Mutating a minibinder against ATP synthase F1 subunit epsilon

The starting design is an 88-residue helical minibinder that lays its first two helices across strands and loops of ATP synthase F1 subunit epsilon from unclassified Candidatus Pelagibacterales.

Target: MSDLFNFSVVTPEQTYLDGEASMVVVPGIEGDIGFLANHANIITSLRPGTIVVTSDKDTNSFNVEKGFVKFSENKLLVVAEGIVSE

Starting design: MSILKIIARILKKLIKTLPKVKDKKSRKKQIRHQKRILGSMIDILKDEMKKSDDDEEESEELKEVLRMVKEFKRFLNELEKEIEKEES

Co-folded model of the target and the binder:
């Protein structure tokens, strides 16, 4: 019953994550953006920061460098320059 | 325009990353991976060109970056065909 959408997080080197989510929060250049299923089409730049992915009850987060996102056709693609190690 | 700069930076990393992958099988996978990213870049750049009414100069920069992304994707398509030909 969760409204889900497909998402992928990729870097120039590899696909970091690929799956389905009920919510993804990204660090947009003008502020954090929360994506839900059937979000309006949007393209925006990312600042370095934390991406939070929620799938049903599980929440996962990771840090990215600069990049961009595109939400279209119920799919979110995140292209990051890299994943930041702690 | 920050999206244009980010795309250019990522394109530069894509170009640098491919020579570092030596194994043919891994190289083929990397090519498909990069083509996915380049496809998204093309879609974004075309959308930005439709929205760009502000400045004739910005429109020219968008066109140039789009050309570079398309050229690199074309290069990858040809490289992929060569690898597949040798595996057949």

Binder helix 1 runs past target Ser45, Phe68, Glu81 and Pro12, while helix 2 meets target Val10, Gln14, Ile43, Phe68 and Lys70. All structures and binding changes here are computed, not measured. Each trial mutates the reference, the best design so far. Mutated residues are always the binder's, and the partners they touch are the target's.

1. Ile3 in helix 1 touches Phe68 and hydrogen-bonds to Ser45 through backbone; in helix 2, Gln30 bonds to the Pro12 backbone and Arg36 to Ser8. Following I3A, Q30S and R36M, how does the binder compare? It is predicted to bind worse than the reference. Ala3 only grazes Ser45, Ser30 loses contact, and Met36 rests against Val10. The lost hydrogen bonds may explain this, though no single mutation can be blamed.

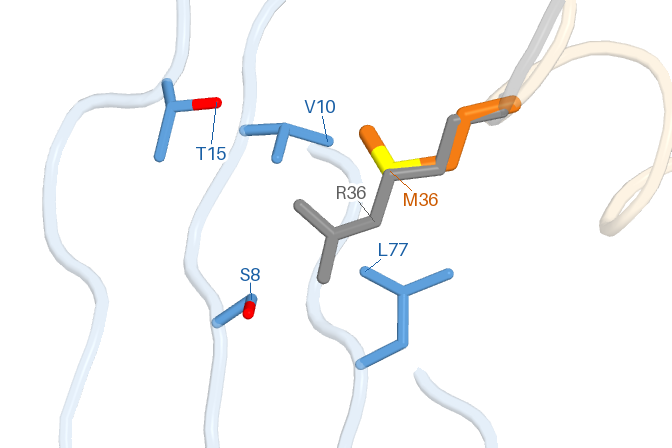
R36M beside target Ser8, Val10, Thr15 and Leu77, with the old side chain gray, the new one orange and target residues blue. Here and below, any dashes link polar atoms that lie close in one sampled model; some don't hold up in repeat predictions, and the text doesn't count them.

2. What does Q30K alone do, replacing the glutamine bonded to the Pro12 backbone? It loosens the predicted interaction. Lys30 bonds to the Glu13 backbone instead, suggesting that glutamine's reach and neutral amide suit this loop better.

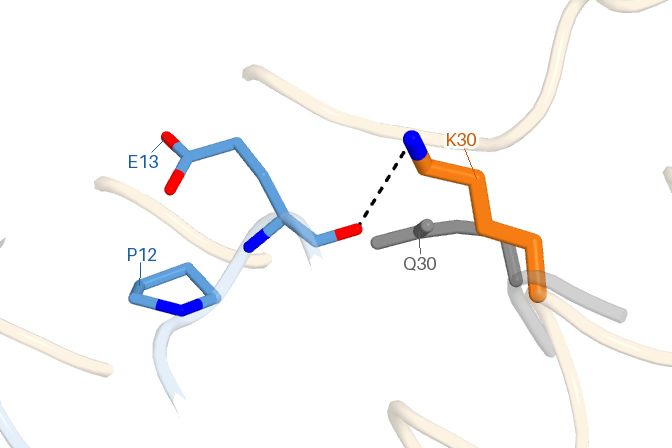
Q30K beside target Pro12 and Glu13.

3. Ile3 meets Ser45 and Phe68, Thr17 in helix 1 touches Glu13, and Gln30 bonds to Pro12. Which way does binding move with I3L, T17V and Q30N? Downward, in the model. Leu3 keeps Phe68 but loses the Ser45 bond, Val17 touches Pro12 and Glu13, and Asn30 only brushes that pair. Asparagine may be too short for glutamine's bond, though the effects are mixed together.

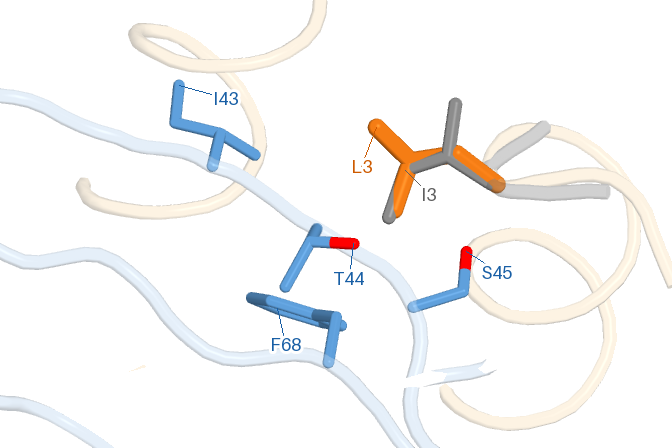
I3L beside target Ile43, Thr44, Ser45 and Phe68.

4. In helix 1, Ile6 touches Ser45 and Gly67, and Ile10 touches Phe68, Val79 and Glu81. His33 in helix 2 lies against Val10 and Gln14 and bonds to the Thr11 and Gln14 backbones. How does the binder fare after I6T, I10R and H33N? It is predicted to bind far worse. Its placement is too uncertain to assign contacts. Putting charged arginine against a hydrophobic patch is one plausible cause.

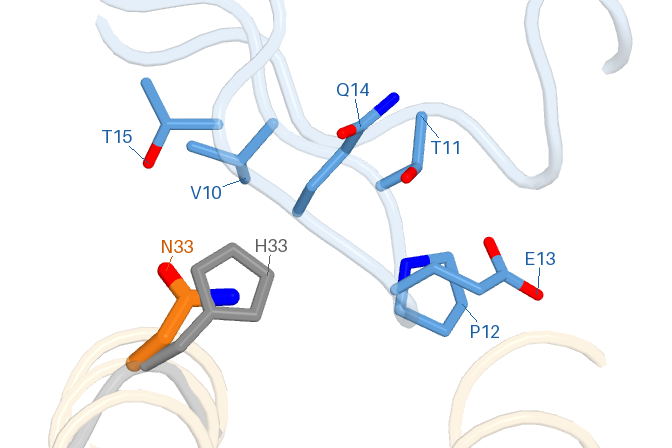
H33N, laid onto the reference's pose, beside target Val10, Thr11 and Gln14.

5. What does E57A do at a helix 3 position with no lasting target contact? Nothing notable; the predicted interaction holds, and the reference stays. Ala57 also stays clear of the target, which probably explains the indifference, although binder Asp47 slips off Ile43.

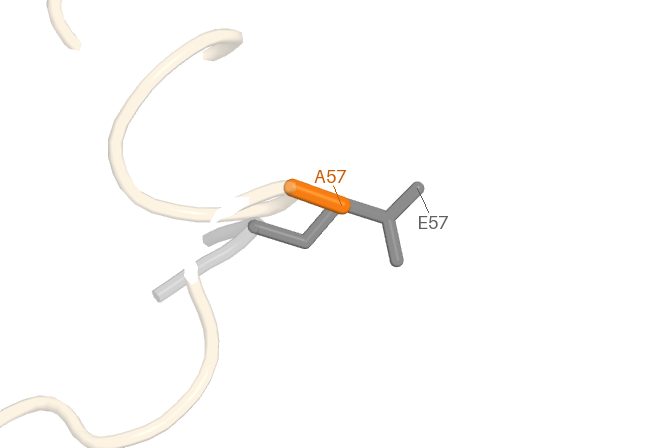
E57A, with no target residue close enough to draw.

6. Arg9 in helix 1 forms a salt bridge with Glu81. Does R9I shift binding either way? There is no clear predicted change, so it is not kept. Ile9 merely skims Lys66 and Glu81, and binder Ile10 loses Glu81. The salt bridge appears dispensable.

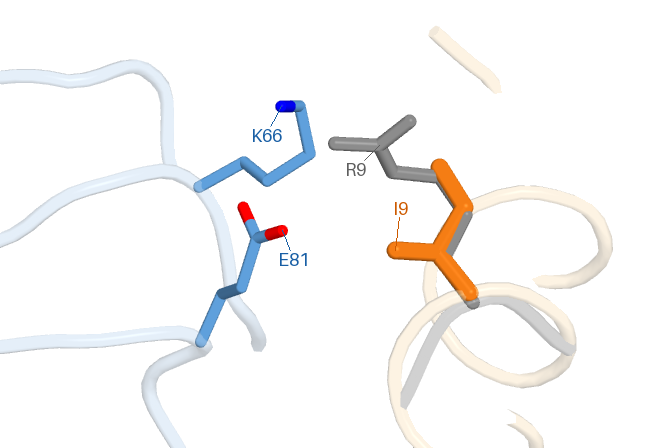
R9I beside target Lys66 and Glu81.

7. Phe72 in helix 3 has no regular target contact. How does the binder compare following F72Y? It is predicted to bind better and becomes the reference. Tyr72 stays away from the target too, and binder Asp47 loses Ile43, so the contacts do not explain the gain.

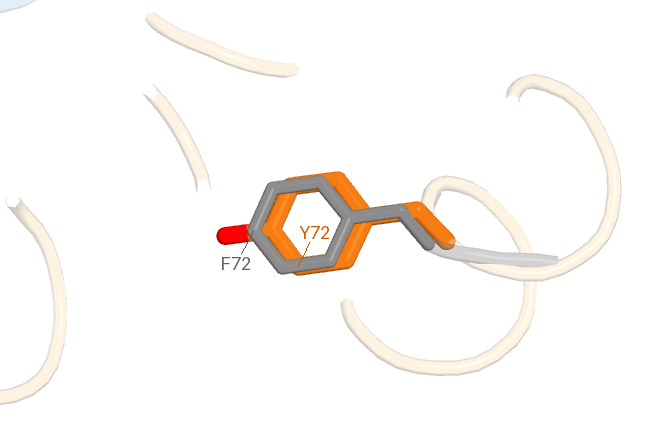
F72Y, with no target residue near enough to show.

8. Ser2 in helix 1 grazes Ser45, Thr17 touches Glu13, and Ile44 in helix 2 meets Ile43 and Phe68. What do S2L, T17V and I44F do? They tighten the predicted interaction and all carry forward. Leu2 reaches Ile29, Val17 keeps Glu13, and Phe44 spreads across Ile43, Thr44, Ser45 and Phe68. Binder Ser40 gains Phe68, while binder Ile3 and Ile7 lose it. Broader hydrophobic coverage may help, but the credit cannot be divided.

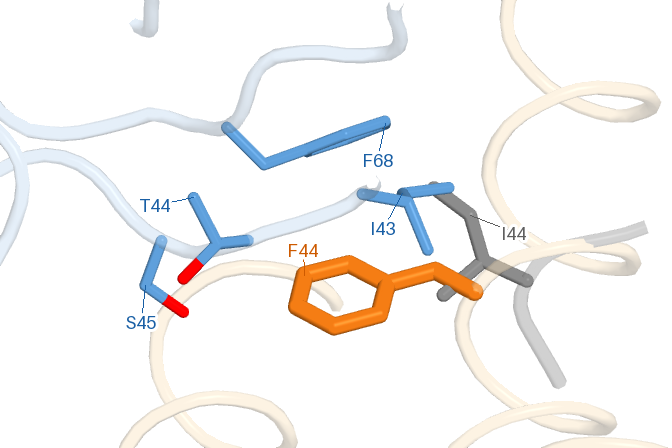
I44F beside target Ile43, Thr44, Ser45 and Phe68.

9. Ile6 now touches Lys66 and Gly67, while Lys13 in helix 1 lies against Pro12 and bonds to the Glu81 backbone. Which way does binding go with I6V and K13E? Sharply downward, by prediction. Val6 meets Lys66 and Glu81, and the new glutamate keeps only Pro12. Binder Leu2, Ile10 and Ile37 also lose hydrophobic contacts. A negative charge near target Glu81 is probably unwelcome, though the smaller valine may contribute.

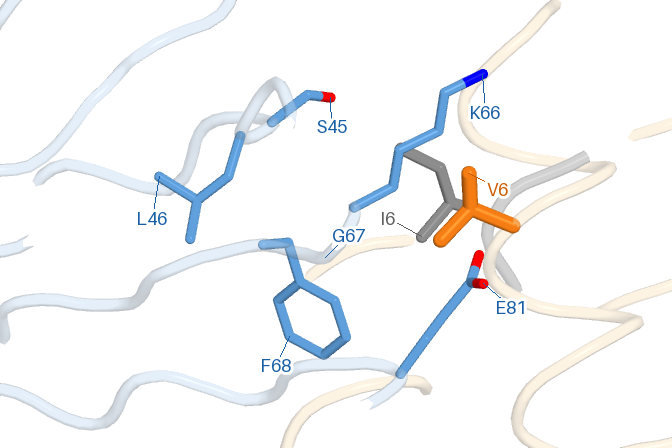
I6V beside target Ser45, Lys66, Gly67 and Glu81.

10. Ile3 now just brushes Ser45, and Glu56 in helix 3 has no lasting partner. How does the binder compare following I3L and E56P? It is predicted to bind comparably, and neither is kept. Leu3 brushes Ser45 just as lightly and Pro56 stays clear, suggesting that both positions are peripheral here.

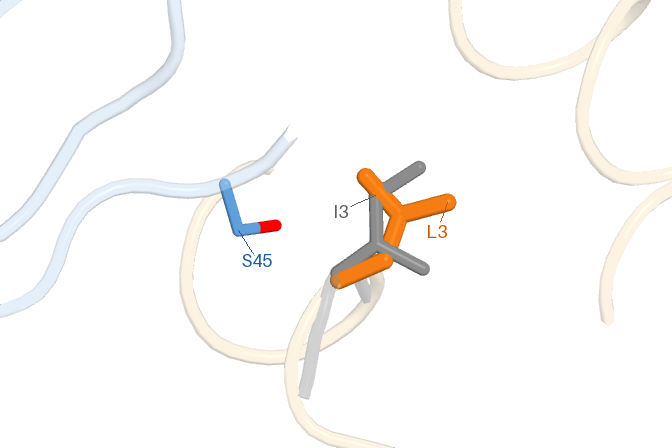
I3L beside target Ser45.

11. His33 touches Val10 and Gln14 and bonds to the Thr11 backbone; Arg36 bonds to Ser8 and touches Leu77. What do H33Y and R36M do? They greatly loosen the predicted interaction. Tyr33 gains contacts, including backbone bonds to Gln14 and Thr15, but Met36 only skims Val10 and Leu77, and binder Ile37 loses Val79. The larger ring may displace helix 2, or the lost Ser8 bond may matter more.

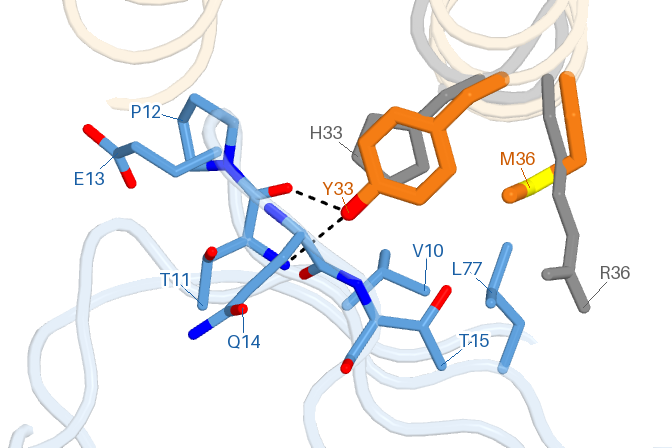
H33Y and R36M beside target Val10, Thr11, Gln14, Thr15 and Leu77.

12. Arg9 makes its salt bridge to Glu81, and Lys13 touches Pro12 and bonds to the Glu81 backbone. Where do R9V and K13F take binding? Downward, in the model. Val9 touches Glu81 and Phe13 touches Pro12 and Glu81, but both polar links disappear. Since R9I was tolerated, losing the lysine is the likelier cause.

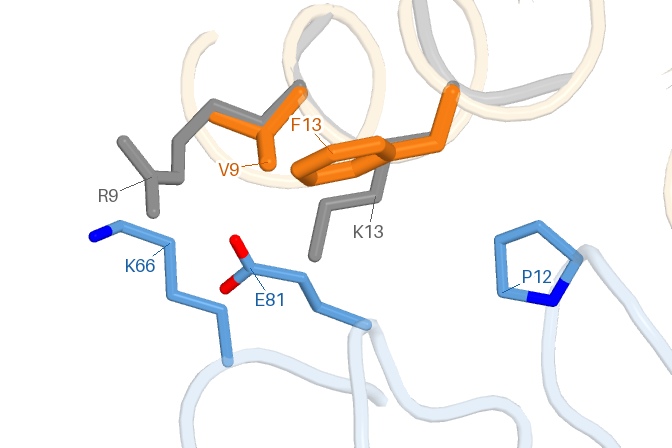
R9V and K13F beside target Pro12, Lys66 and Glu81.

13. Ile3 grazes Ser45, and Phe44 covers Ile43, Thr44, Ser45 and Phe68. How does the binder fare after I3L and F44Y? It is predicted to bind better, and both mutations enter the reference. Leu3 still only grazes Ser45, whereas Tyr44 keeps its ring against Ile43, Thr44 and Phe68 and hydrogen-bonds to Ser45's side chain and backbone. I3L made little apparent difference in trial 10, so the hydroxyl probably supplies the gain.

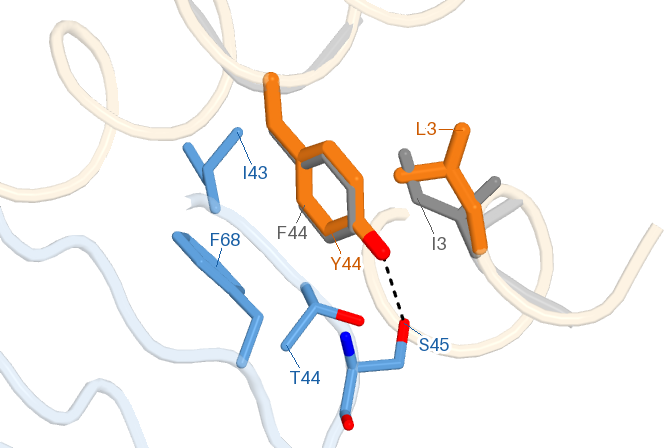
F44Y and I3L beside target Ile43, Thr44, Ser45 and Phe68.

14. In helix 2, Met41 touches Phe68 and Asp47 touches Ile43. What do M41W and D47E do? They greatly loosen the predicted interaction. Trp41 still meets Phe68, but Glu47 loses contact. Binder Ile10 and Ser40 come off Phe68 and Tyr44 off Thr44, though Lys13 gains a salt bridge to Glu81. Bulky tryptophan may crowd its neighbours away, but it is not tested alone.

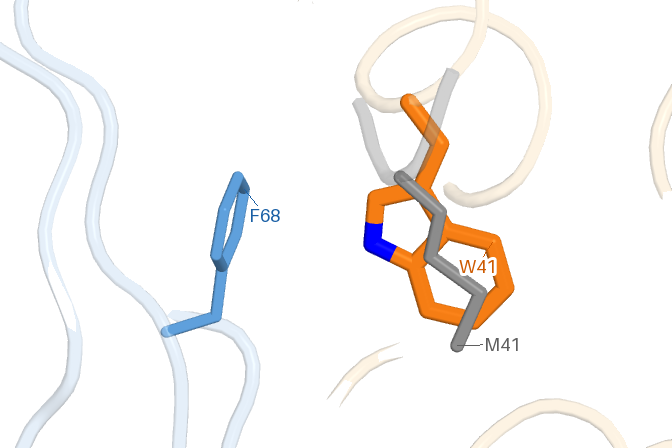
M41W beside target Phe68.

15. Gln30 bonds to the Pro12 backbone, and Tyr44 to Ser45. Which way does binding move with Q30N and Y44F? Predicted binding deteriorates. Asn30 only brushes Pro12 and Glu13, and Phe44 covers the same patch without bonding to Ser45. Either loss could contribute, consistent with earlier trials at both positions.

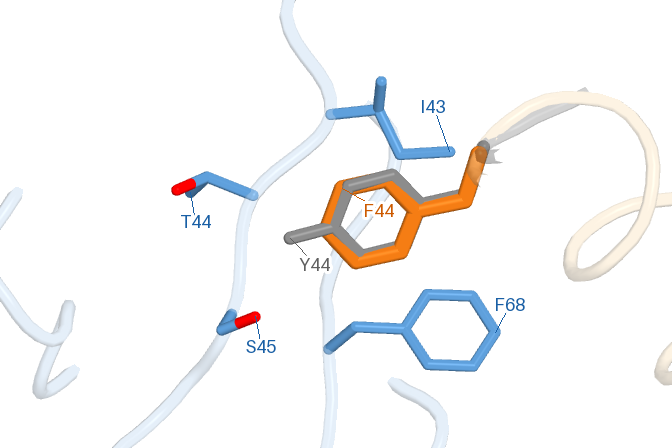
Y44F beside target Ile43, Thr44, Ser45 and Phe68.

16. Arg9 pairs with Glu81, and Ser40 in helix 2 rests against Phe68. How does the binder compare following R9S and S40A? It is predicted to bind better and becomes the reference. Ser9 hydrogen-bonds to Glu81, and Ala40 keeps Phe68. Alanine favors helices and may suit the aromatic neighbour better, but neither mutation is isolated.

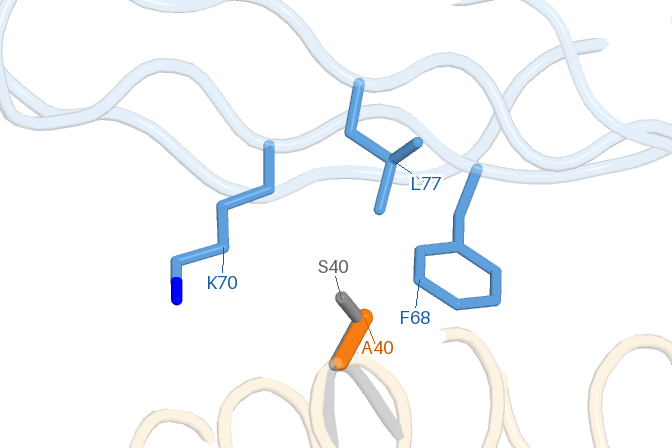
S40A beside target Phe68, Lys70 and Leu77.

The trial 16 design is the best overall, carrying S2L, I3L, R9S, T17V, S40A, I44Y and F72Y. It is predicted to bind far better than the start, with a confidently modelled interface.

Final design: MLLLKIIASILKKLIKVLPKVKDKKSRKKQIRHQKRILGAMIDYLKDEMKKSDDDEEESEELKEVLRMVKEYKRFLNELEKEIEKEES

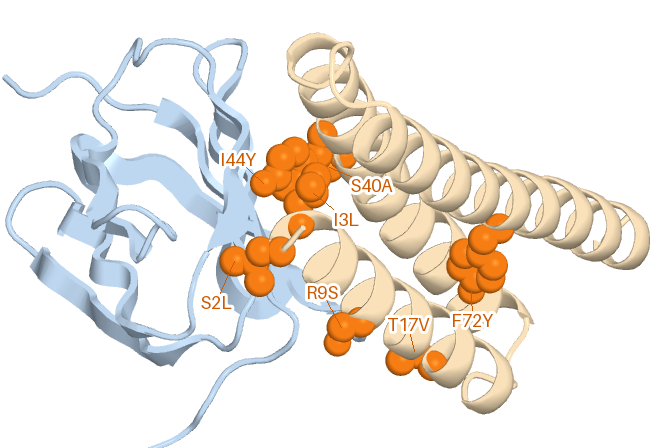
The final complex, with the target pale blue, the binder pale orange and side chains that differ from the start as orange spheres.

What does this target want from a binder? The predictions favor hydrophobic cover over target Phe68, Val79 and Val10, supplied by binder Ile10, Ile37, Ala40 and Met41. Tyrosine suits binder position 44, combining a ring against target Ile43 and Phe68 with a hydroxyl for Ser45. Along helix 1, binder Leu2, Ile6, Leu14 and Val17 extend the nonpolar contact.

Around this core, the predictions favor keeping binder Gln30 and His33 for the target backbone at Pro12 and Thr11, Arg36 for target Ser8, and Lys13 near target Glu81; of these, only Gln30 is tested alone. Binder Asp43 keeps an untested salt bridge to target Lys70. Binder position 9 does not need its charge, and Tyr72 is favored for reasons the contacts do not show.

The predictions argue against replacing binder Gln30 and, less certainly because the mutations come in groups, against arginine at binder position 10, glutamate or phenylalanine at 13, asparagine or tyrosine at 33, methionine at 36, tryptophan at 41 and smaller side chains at 6.